The target is a GNAT family acetyltransferase from Lactobacillaceae.

Target sequence: MNLQLKELERNELLDFWNLAFSKPDAEWTKWNDPYFHDKLPEKQKFIDLDLENSYVQNPMRKIIWVDNTMVGMVSAHYEDEPLKQWLDVGVVIYKQDSWHHGIGKTALKQWIDELFEMTPLPHIGLTTWSGNYRMIALTESLSLKKEAEVRQVRFWQNKYWDSVKYGVLRSEWMQ

Starting binder sequence: GLTLLQLKYRMYLIAQEIKDILERYGHKKEAIEIKRKAKDEVKAAEAAGATPDELLQIFKDAQLKYAEELAAQ

A model of the two together, with the target as the first chain:
């Protein structure tokens, strides 16, 4: 498996939109923080310069390529704005037939490697929810430590779920 | 010296700071254009052989120059 993390280029915007956002009922939307009920961006608005700059050539949002095919995205954001000391990561595999092949784990491992090289920060975090058993298993398979559980703050499917935070220290990761 | 990844991260931080300032004054579109123009200068300097440390300074100077030009209007 040849997996690469690459920044999105302007001429790839439409291909990425087709991958990620062209199907409003795509399976990935049921797992990626579904309690926000986010509307997927419309094609024209996504191509809009403002949205384009948010994704294009952004070192905090990289496309997962497997054998020259776009399959997903890794991302990072500061959980603690404006302090910028606590970087939280995400991974989404948009292409459903790429699920169950270890792509998410491989991508997330490489992403954490890159972020520790890219930044001077001592900690990388990941937030998920108690119903996302796949992300929890993936995260724990990389030996990230469960650092917090905020009980019953996520409402989805007529049920309350927990917000769960994981993290790893640079010193732990470099062993 | 900076690695390429460290350079990209530092450029990202500079661009975010300037974007936040310009958006506060209603210049969101201009912030996007300023970042694009500054990145074009960095691309040209990279092709001319500038080091990552030099590219960071070029990016910072270009962003400041374009932001000051906007403020003078």
């Amino acid at each position: 498996m040849n997996l690469q993390l690459k920044e999105l280029e302007r001429n790839e915007l439409l291909d990425f939109w087709n991958l990620a956002f062209s199907k409003p009922d795509a399976e990935w939307t049921k797992w990626n923080d579904p309690y926000f009920h986010d509307k997927l961006p419309e094609k024209q608005k996504f191509i809009d310069l403002d949205l384009e700059n948010s994704y294009v050539q952004n070192p905090m949002r990289k496309i997962i390529w497997v054998d020259n095919t776009m399959v997903g995205m890794v991302s990072a954001h500061y959980e603690d704005e404006p302090l910028k000391q606590w970087l939280d990561v995400g991974v989404v595999i948009y292409k459903q037939d790429s699920w169950h092949h270890g792509i998410g784990k491989t991508a997330l491992k490489q992403w954490i490697d890159e972020l520790f090289e890219m930044t001077p920060l001592p900690h990388i975090g990941l937030t998920t929810w108690s119903g996302n058993y796949r992300m929890i298993a993936l995260t724990e398979s990389l030996s990230l430590k469960k650092e917090a559980e905020v009980r019953q703050v996520r409402f989805w499917q007529n049920k309350y779920w927990d917000s769960v935070k994981y993290g790893v220290l640079r010193s732990e990761w470099m062993q | 010296g900076l690695t390429l990844l460290q350079l990209k991260y530092r450029m990202y931080l500079i661009a975010q700071e300037i974007k936040d300032i310009l958006e506060r004054y209603g210049h969101k579109k201009e912030a996007i254009e300023i970042k694009r123009k500054a990145k074009d200068e960095v691309k040209a300097a990279e092709a001319a052989g500038a080091t990552p440390d030099e590219l960071l300074q070029i990016f910072k100077d270009a962003q400041l120059k374009y932001a000051e030009e906007l403020a003078a209007q």

All structures and outcomes described here are computed, not measured.

## Step 1: L5Y

Leu5, in the binder's first helix, rests against the target's Glu114, Glu117 and Met118. The L5Y variant is predicted to bind more weakly than the incumbent, which at this stage is the starting design. Its position on the target is uncertain, so no new contacts can be assigned. A rigid aromatic ring may fit this helical surface less well than leucine.

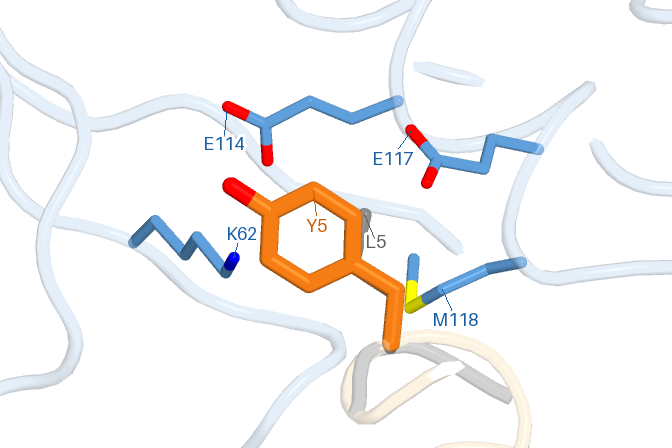
L5Y is shown beside the target's Lys62, Glu114, Glu117 and Met118, with the old side chain gray, the new one orange and target residues blue. Throughout, dashed lines are the polar contacts of just the one model drawn; only those that persist from model to model count as bonds in the text.

## Step 2: L5D/Y9R/I32L

Along with Leu5, this step replaces the binder's Tyr9, which lies against the target's Met60, Met118 and Thr119 and hydrogen-bonds to Tyr78. It also replaces second-helix Ile32, which touches the target's Leu49 and Asn53. Grafting L5D/Y9R/I32L onto the incumbent greatly loosens its predicted grip. No reliable placement emerges. An aspartate beside two glutamates and an arginine among methionines are both plausible liabilities, but their effects cannot be separated.

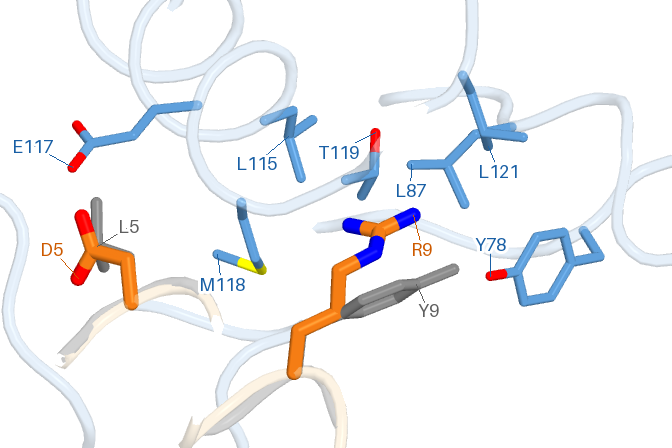
Y9R and L5D are overlaid on the earlier design's pose, near target residues including Tyr78, Glu117, Met118 and Thr119.

## Step 3: Y9L

Binder Tyr9, with its methionine contacts and its bond to the target's Tyr78, now changes alone. Carrying Y9L, the binder is expected to attach less firmly. Leucine still meets the target's Met60 and Met118 but loses Thr119 and the hydrogen bond. Elsewhere, binder Tyr12 gains contact with target Asn58, while binder Lys39 loses its bond to the backbone of target Gln57. Hydrophobicity alone seems unable to replace tyrosine's reach and hydroxyl.

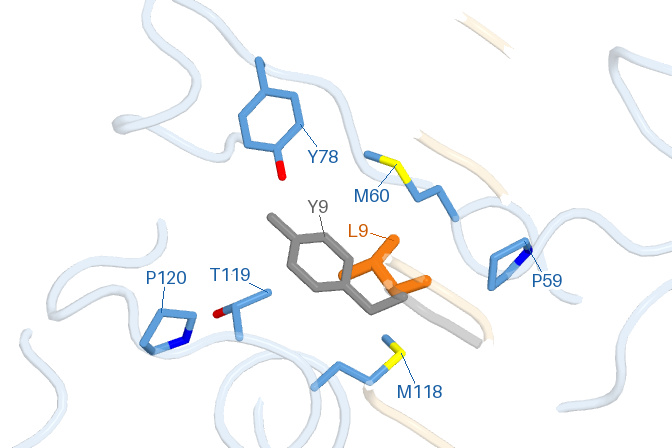
Y9L is shown with target residues including Met60, Tyr78, Met118 and Thr119.

## Step 4: Y9H/L13R/K28H

Tyr9 changes together with two other binder residues: Leu13, which grazes the target's Tyr78 and Lys84, and Lys28, which lies against target Asp50 and forms a salt bridge with it. Predicted affinity for Y9H/L13R/K28H is far lower than for the incumbent. The binding geometry is unresolved. Histidine is shorter than tyrosine and, being mostly neutral, a poor substitute for lysine, while the new arginine could repel target Lys84. Any of these may contribute.

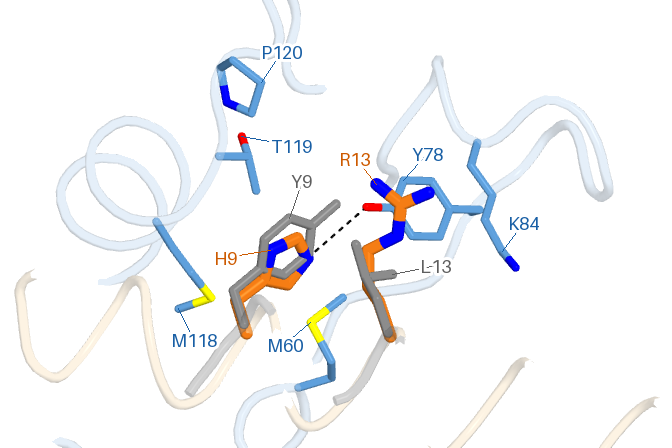
Y9H and L13R are shown with target residues including Met60, Tyr78, Lys84 and Met118.

## Step 5: E33Q

Glu33, in the binder's second helix, has no persistent contact with the target. With E33Q in place, the modelled binder engages the target about as well as the incumbent does. Glutamine makes no lasting contact either, which probably explains why removing the charge matters so little. The change is not kept.

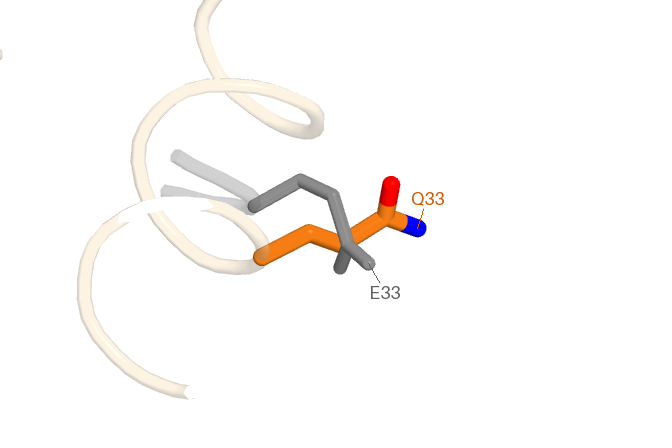
E33Q is shown alone, as no target residue is close enough to draw.

## Step 6: K28R

The binder's Lys28 pairs with the target's Asp50. With K28R included, the binder is predicted to track the incumbent closely. Arginine preserves both the close contact and the salt bridge, suggesting that either long, positive side chain serves here. Lysine stays.

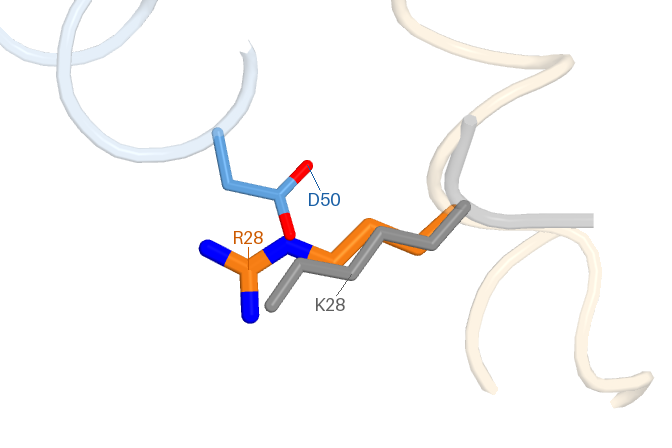
K28R is shown beside the target's Asp50.

## Step 7: Y9V

This step returns to binder Tyr9, which spans the target's Met60, Tyr78, Met118 and Thr119. Against the incumbent, the Y9V variant is computed to bind far more weakly. It cannot be placed with confidence. Valine is shorter than leucine and less favorable in a helix, so it may give up even the methionine contacts that leucine retains.

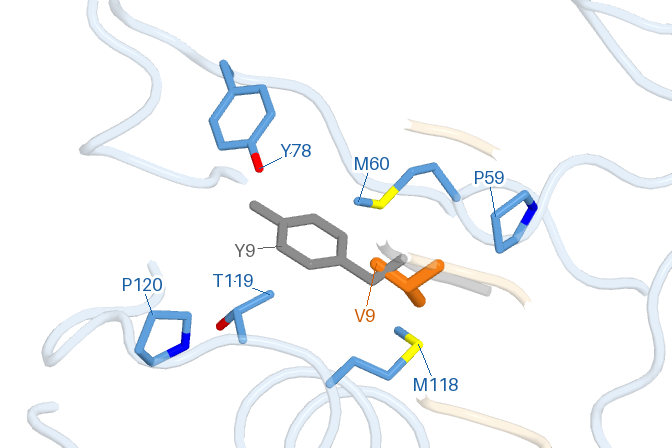
Y9V is shown with target residues including Met60, Tyr78, Met118 and Thr119.

## Step 8: Q6R/Y12I/K28N

In the binder, Gln6 touches target Met118, Tyr12 covers target Pro59 and Met60, and Lys28 pairs with target Asp50. Introducing Q6R/Y12I/K28N sharply loosens the predicted hold on the target. No dependable arrangement of the complex is found. Losing an aromatic face over the proline and losing a salt bridge could both matter, but no single change can be blamed.

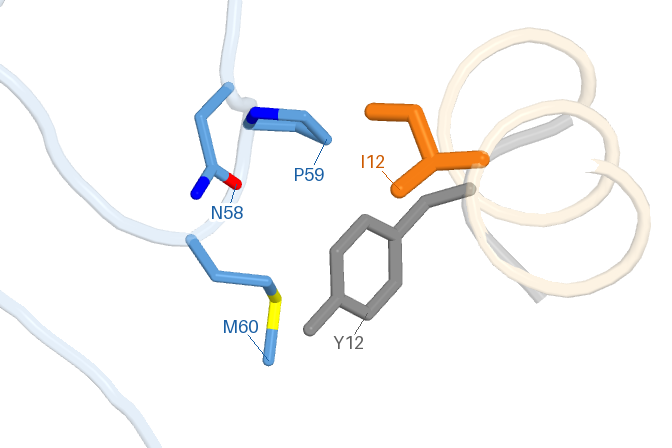
Y12I is overlaid on the earlier design's pose, beside the target's Asn58, Pro59 and Met60.

## Step 9: K8R

Lys8, in the binder's first helix, forms a salt bridge with the target's Glu7. Carrying K8R, the binder is expected to attach more firmly. Arginine keeps the salt bridge, adds a hydrogen bond to the backbone of target Gln57 and lies against Pro59. Its broad guanidinium group, with several hydrogen-bond donors, probably lets it serve the acid and the loop at once. This variant becomes the incumbent.

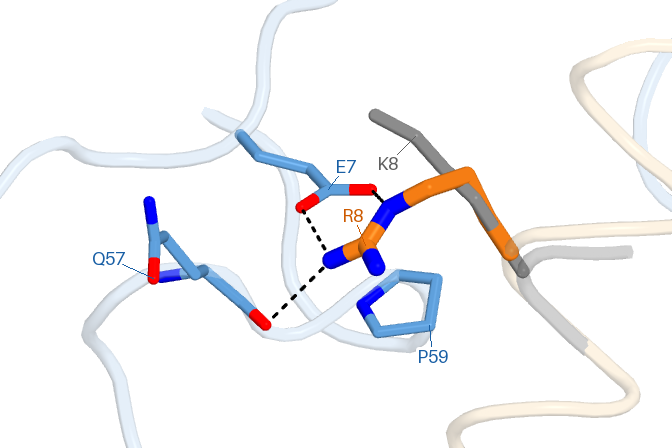
K8R is shown with the target's Glu7, Gln57 and Pro59.

## Step 10: R8M

The binder's Arg8 links the target's Glu7, Gln57 and Pro59. Computed affinity for R8M is far lower than for the incumbent, and the variant's position is ill defined. Methionine is long but offers neither a charge nor a side-chain hydrogen-bond donor. The order of arginine, then lysine, then methionine suggests that positive charge is central here and that arginine's extra contacts build on it.

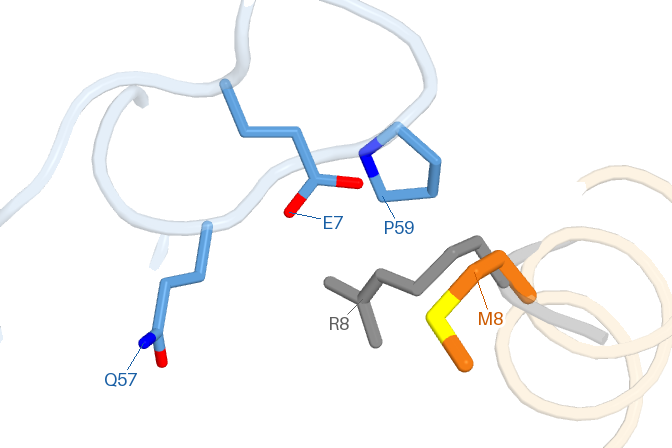
R8M is shown with the target's Glu7, Gln57 and Pro59.

## Step 11: L5K/R8K/I32V

Binder Leu5 sits on the target's Glu114, Glu117 and Met118, and binder Arg8 holds its Glu7, Gln57 and Pro59. Binder Ile32 now only brushes target Glu52. With L5K/R8K/I32V in place, the target is predicted to be engaged less well than by the incumbent.

Lys5 forms a salt bridge with target Glu117 and still touches Met118, but loses Glu114. Lys8 keeps only target Glu7, and Val32 skims target Glu52 and Asn53. Binder Leu13 gains contact with target Lys84, while binder Thr3 loses a hydrogen bond to target Glu117. Undoing K8R likely accounts for part of the decline, and the new salt bridge evidently does not compensate.

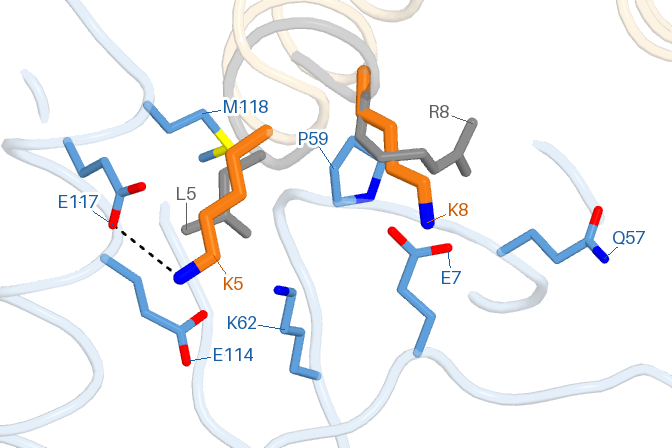
L5K and R8K are shown with target residues including Glu7, Gln57, Pro59, Glu117 and Met118.

## Step 12: H27F/I32V/R36F

The binder's His27 lies in a loop with no lasting target contact. In its second helix, Ile32 and Arg36 only graze the target's Glu52 and Arg10, respectively. With H27F/I32V/R36F included, the binder is predicted to outbind the incumbent.

Phe36 settles against the target's Val56 and Gln57, Val32 meets its Asn53, and Phe27 stays clear of the interface. Replacing a positive charge near target Arg10 with a ring that covers a valine is a plausible source of the gain, though no variant isolates it. All three changes carry forward.

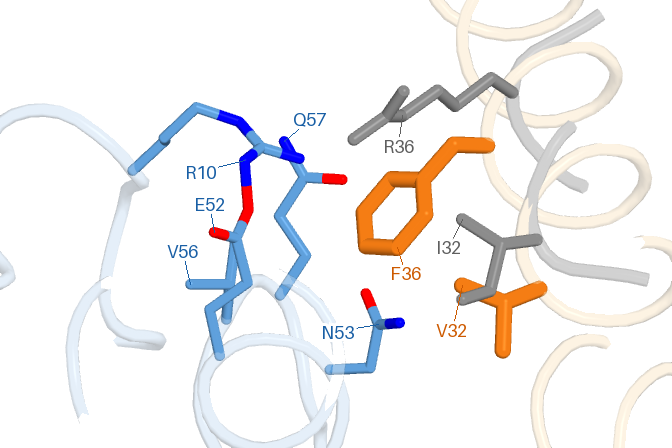
R36F and I32V are shown with the target's Arg10, Glu52, Asn53, Val56 and Gln57.

## Step 13: T3P/K35M/K39Q

Binder Thr3 hydrogen-bonds to target Glu117, binder Lys35 lightly touches target Asn53, and binder Lys39 bonds to the backbone of target Gln57. Relative to the incumbent, T3P/K35M/K39Q is expected to bind more weakly. Pro3 and Met35 make no sustained contact, and Gln39 only just reaches target Gln57. The loss of both hydrogen bonds is a likely cause, although the share of each is unknown.

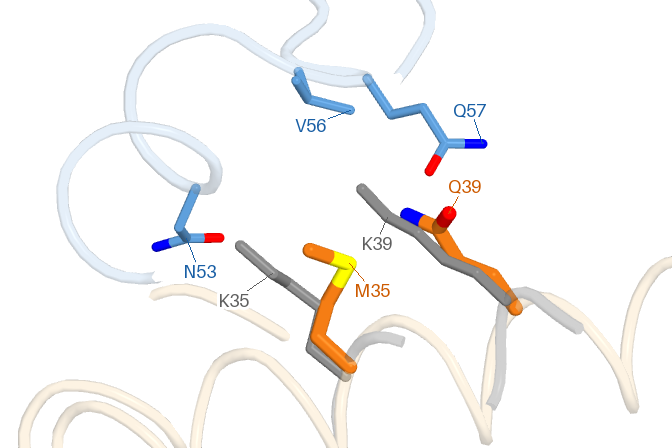
K39Q and K35M are shown with the target's Asn53, Val56 and Gln57.

## Step 14: V32Y

The binder's Val32 rests on the target's Asn53. Grafting V32Y onto the incumbent improves its predicted grip. Tyrosine lies against the target's Arg10, Asp50 and Leu51 and hydrogen-bonds to the first two. Binder Lys28 also gains contact with target Leu51. A long ring with a polar tip appears to suit this mixed surface, covering the leucine while reaching charged residues beyond valine's range. This variant becomes the incumbent.

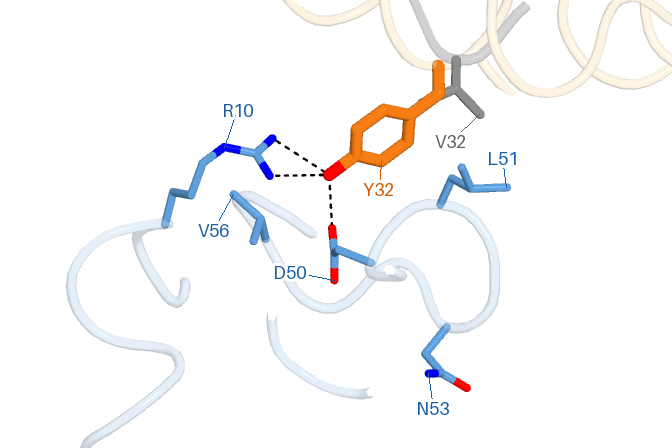
V32Y is shown with the target's Arg10, Asp50, Leu51, Asn53 and Val56.

## Step 15: Y12L/Y32I/F36I

Three binder aromatics change: Tyr12 on the target's Pro59 and Met60, Tyr32 on its Arg10, Asp50 and Leu51, and Phe36 on its Val56 and Gln57. Carrying Y12L/Y32I/F36I, the binder is computed to attach far less firmly.

Leu12 keeps the same partners. Ile32 touches target Leu51 and Glu52 without hydrogen bonds, and Ile36 shifts to target Leu51. Binder Gln6 loses a bond to the backbone of target Glu117, and binder Lys28 loses both its contact with target Leu51 and a salt bridge to Glu52. The smaller side chains may let the binder shift as a whole, but their individual effects are unresolved.

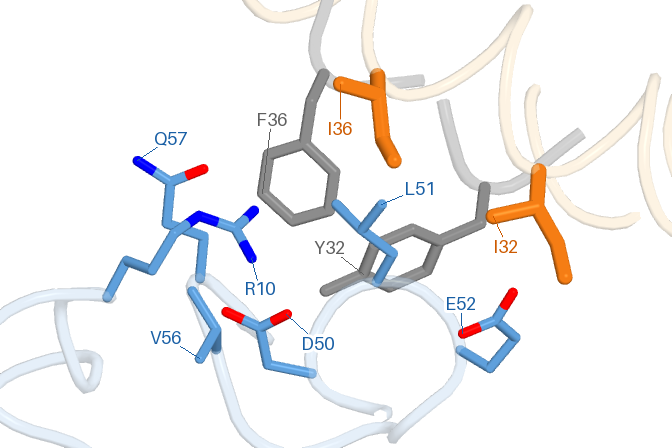
Y32I and F36I are shown with target residues including Arg10, Asp50, Leu51, Val56 and Gln57.

## Step 16: L13F

The binder's Leu13 makes only glancing contact with the target's Tyr78 and Lys84. Predicted affinity for L13F is lower than for the incumbent. Phenylalanine sits more fully against both residues, so the contacts do not explain the decline. More contact is not necessarily a better fit.

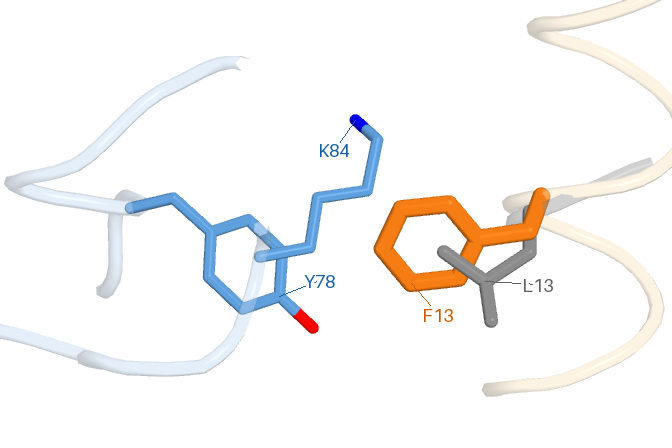
L13F is shown beside the target's Tyr78 and Lys84.

## Step 17: Y32H

Binder Tyr32 bonds to the target's Arg10 and Asp50 and covers Leu51. With Y32H in place, the modelled binder engages the target less well than the incumbent does. Histidine merely skims target Arg10 and Asn53. Although aromatic and polar, it is probably too short to reproduce tyrosine's hydrogen bonds.

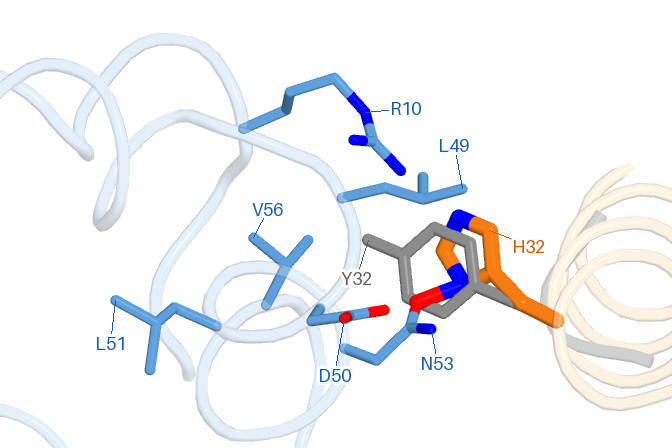
Y32H is shown with target residues including Arg10, Asp50, Leu51 and Asn53.

## The final design

The best design overall comes from step 14 and differs from the start by K8R/H27F/I32Y/R36F. It is predicted to bind far better than the starting design, and its interface is modelled with confidence.

Final binder sequence: GLTLLQLRYRMYLIAQEIKDILERYGFKKEAYEIKFKAKDEVKAAEAAGATPDELLQIFKDAQLKYAEELAAQ

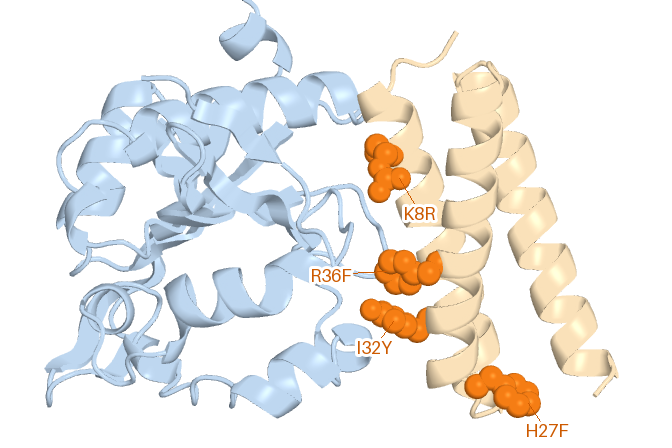
The final complex is shown with the target pale blue, the binder pale orange and the side chains that differ from the start as orange spheres.

On the binder's first helix, the predictions favor arginine at position 8, to join the target's Glu7 to its loop at Gln57 and Pro59. They favor tyrosine at 9, to cover the target's Met60 and Met118 while bonding to Tyr78. Leucine is preferred to tyrosine at 5, against target Glu114, Glu117 and Met118. Binder Tyr12 covers target Pro59 and Met60, and binder Thr3 and Gln6 bond to target Glu117, though none of these three is tested alone.

On the second helix, the predictions favor tyrosine at 32, reaching the target's Arg10, Asp50 and Leu51. Position 28 accepts lysine or arginine opposite target Asp50 in the starting design, and its lysine pairs with target Glu52 in the final one. Support for binder Phe36 over target Val56 and Gln57, and for binder Lys39 at that glutamine's backbone, comes only from combined changes. Binder Phe27 has no evident role at the interface.

The predictions argue against removing the charge at binder position 8, shortening the tyrosines at 9 and 32, or placing bulkier rings at 5 and 13. The clearest predicted gains come from side chains that pair a broad, flat surface with well-placed hydrogen bonds.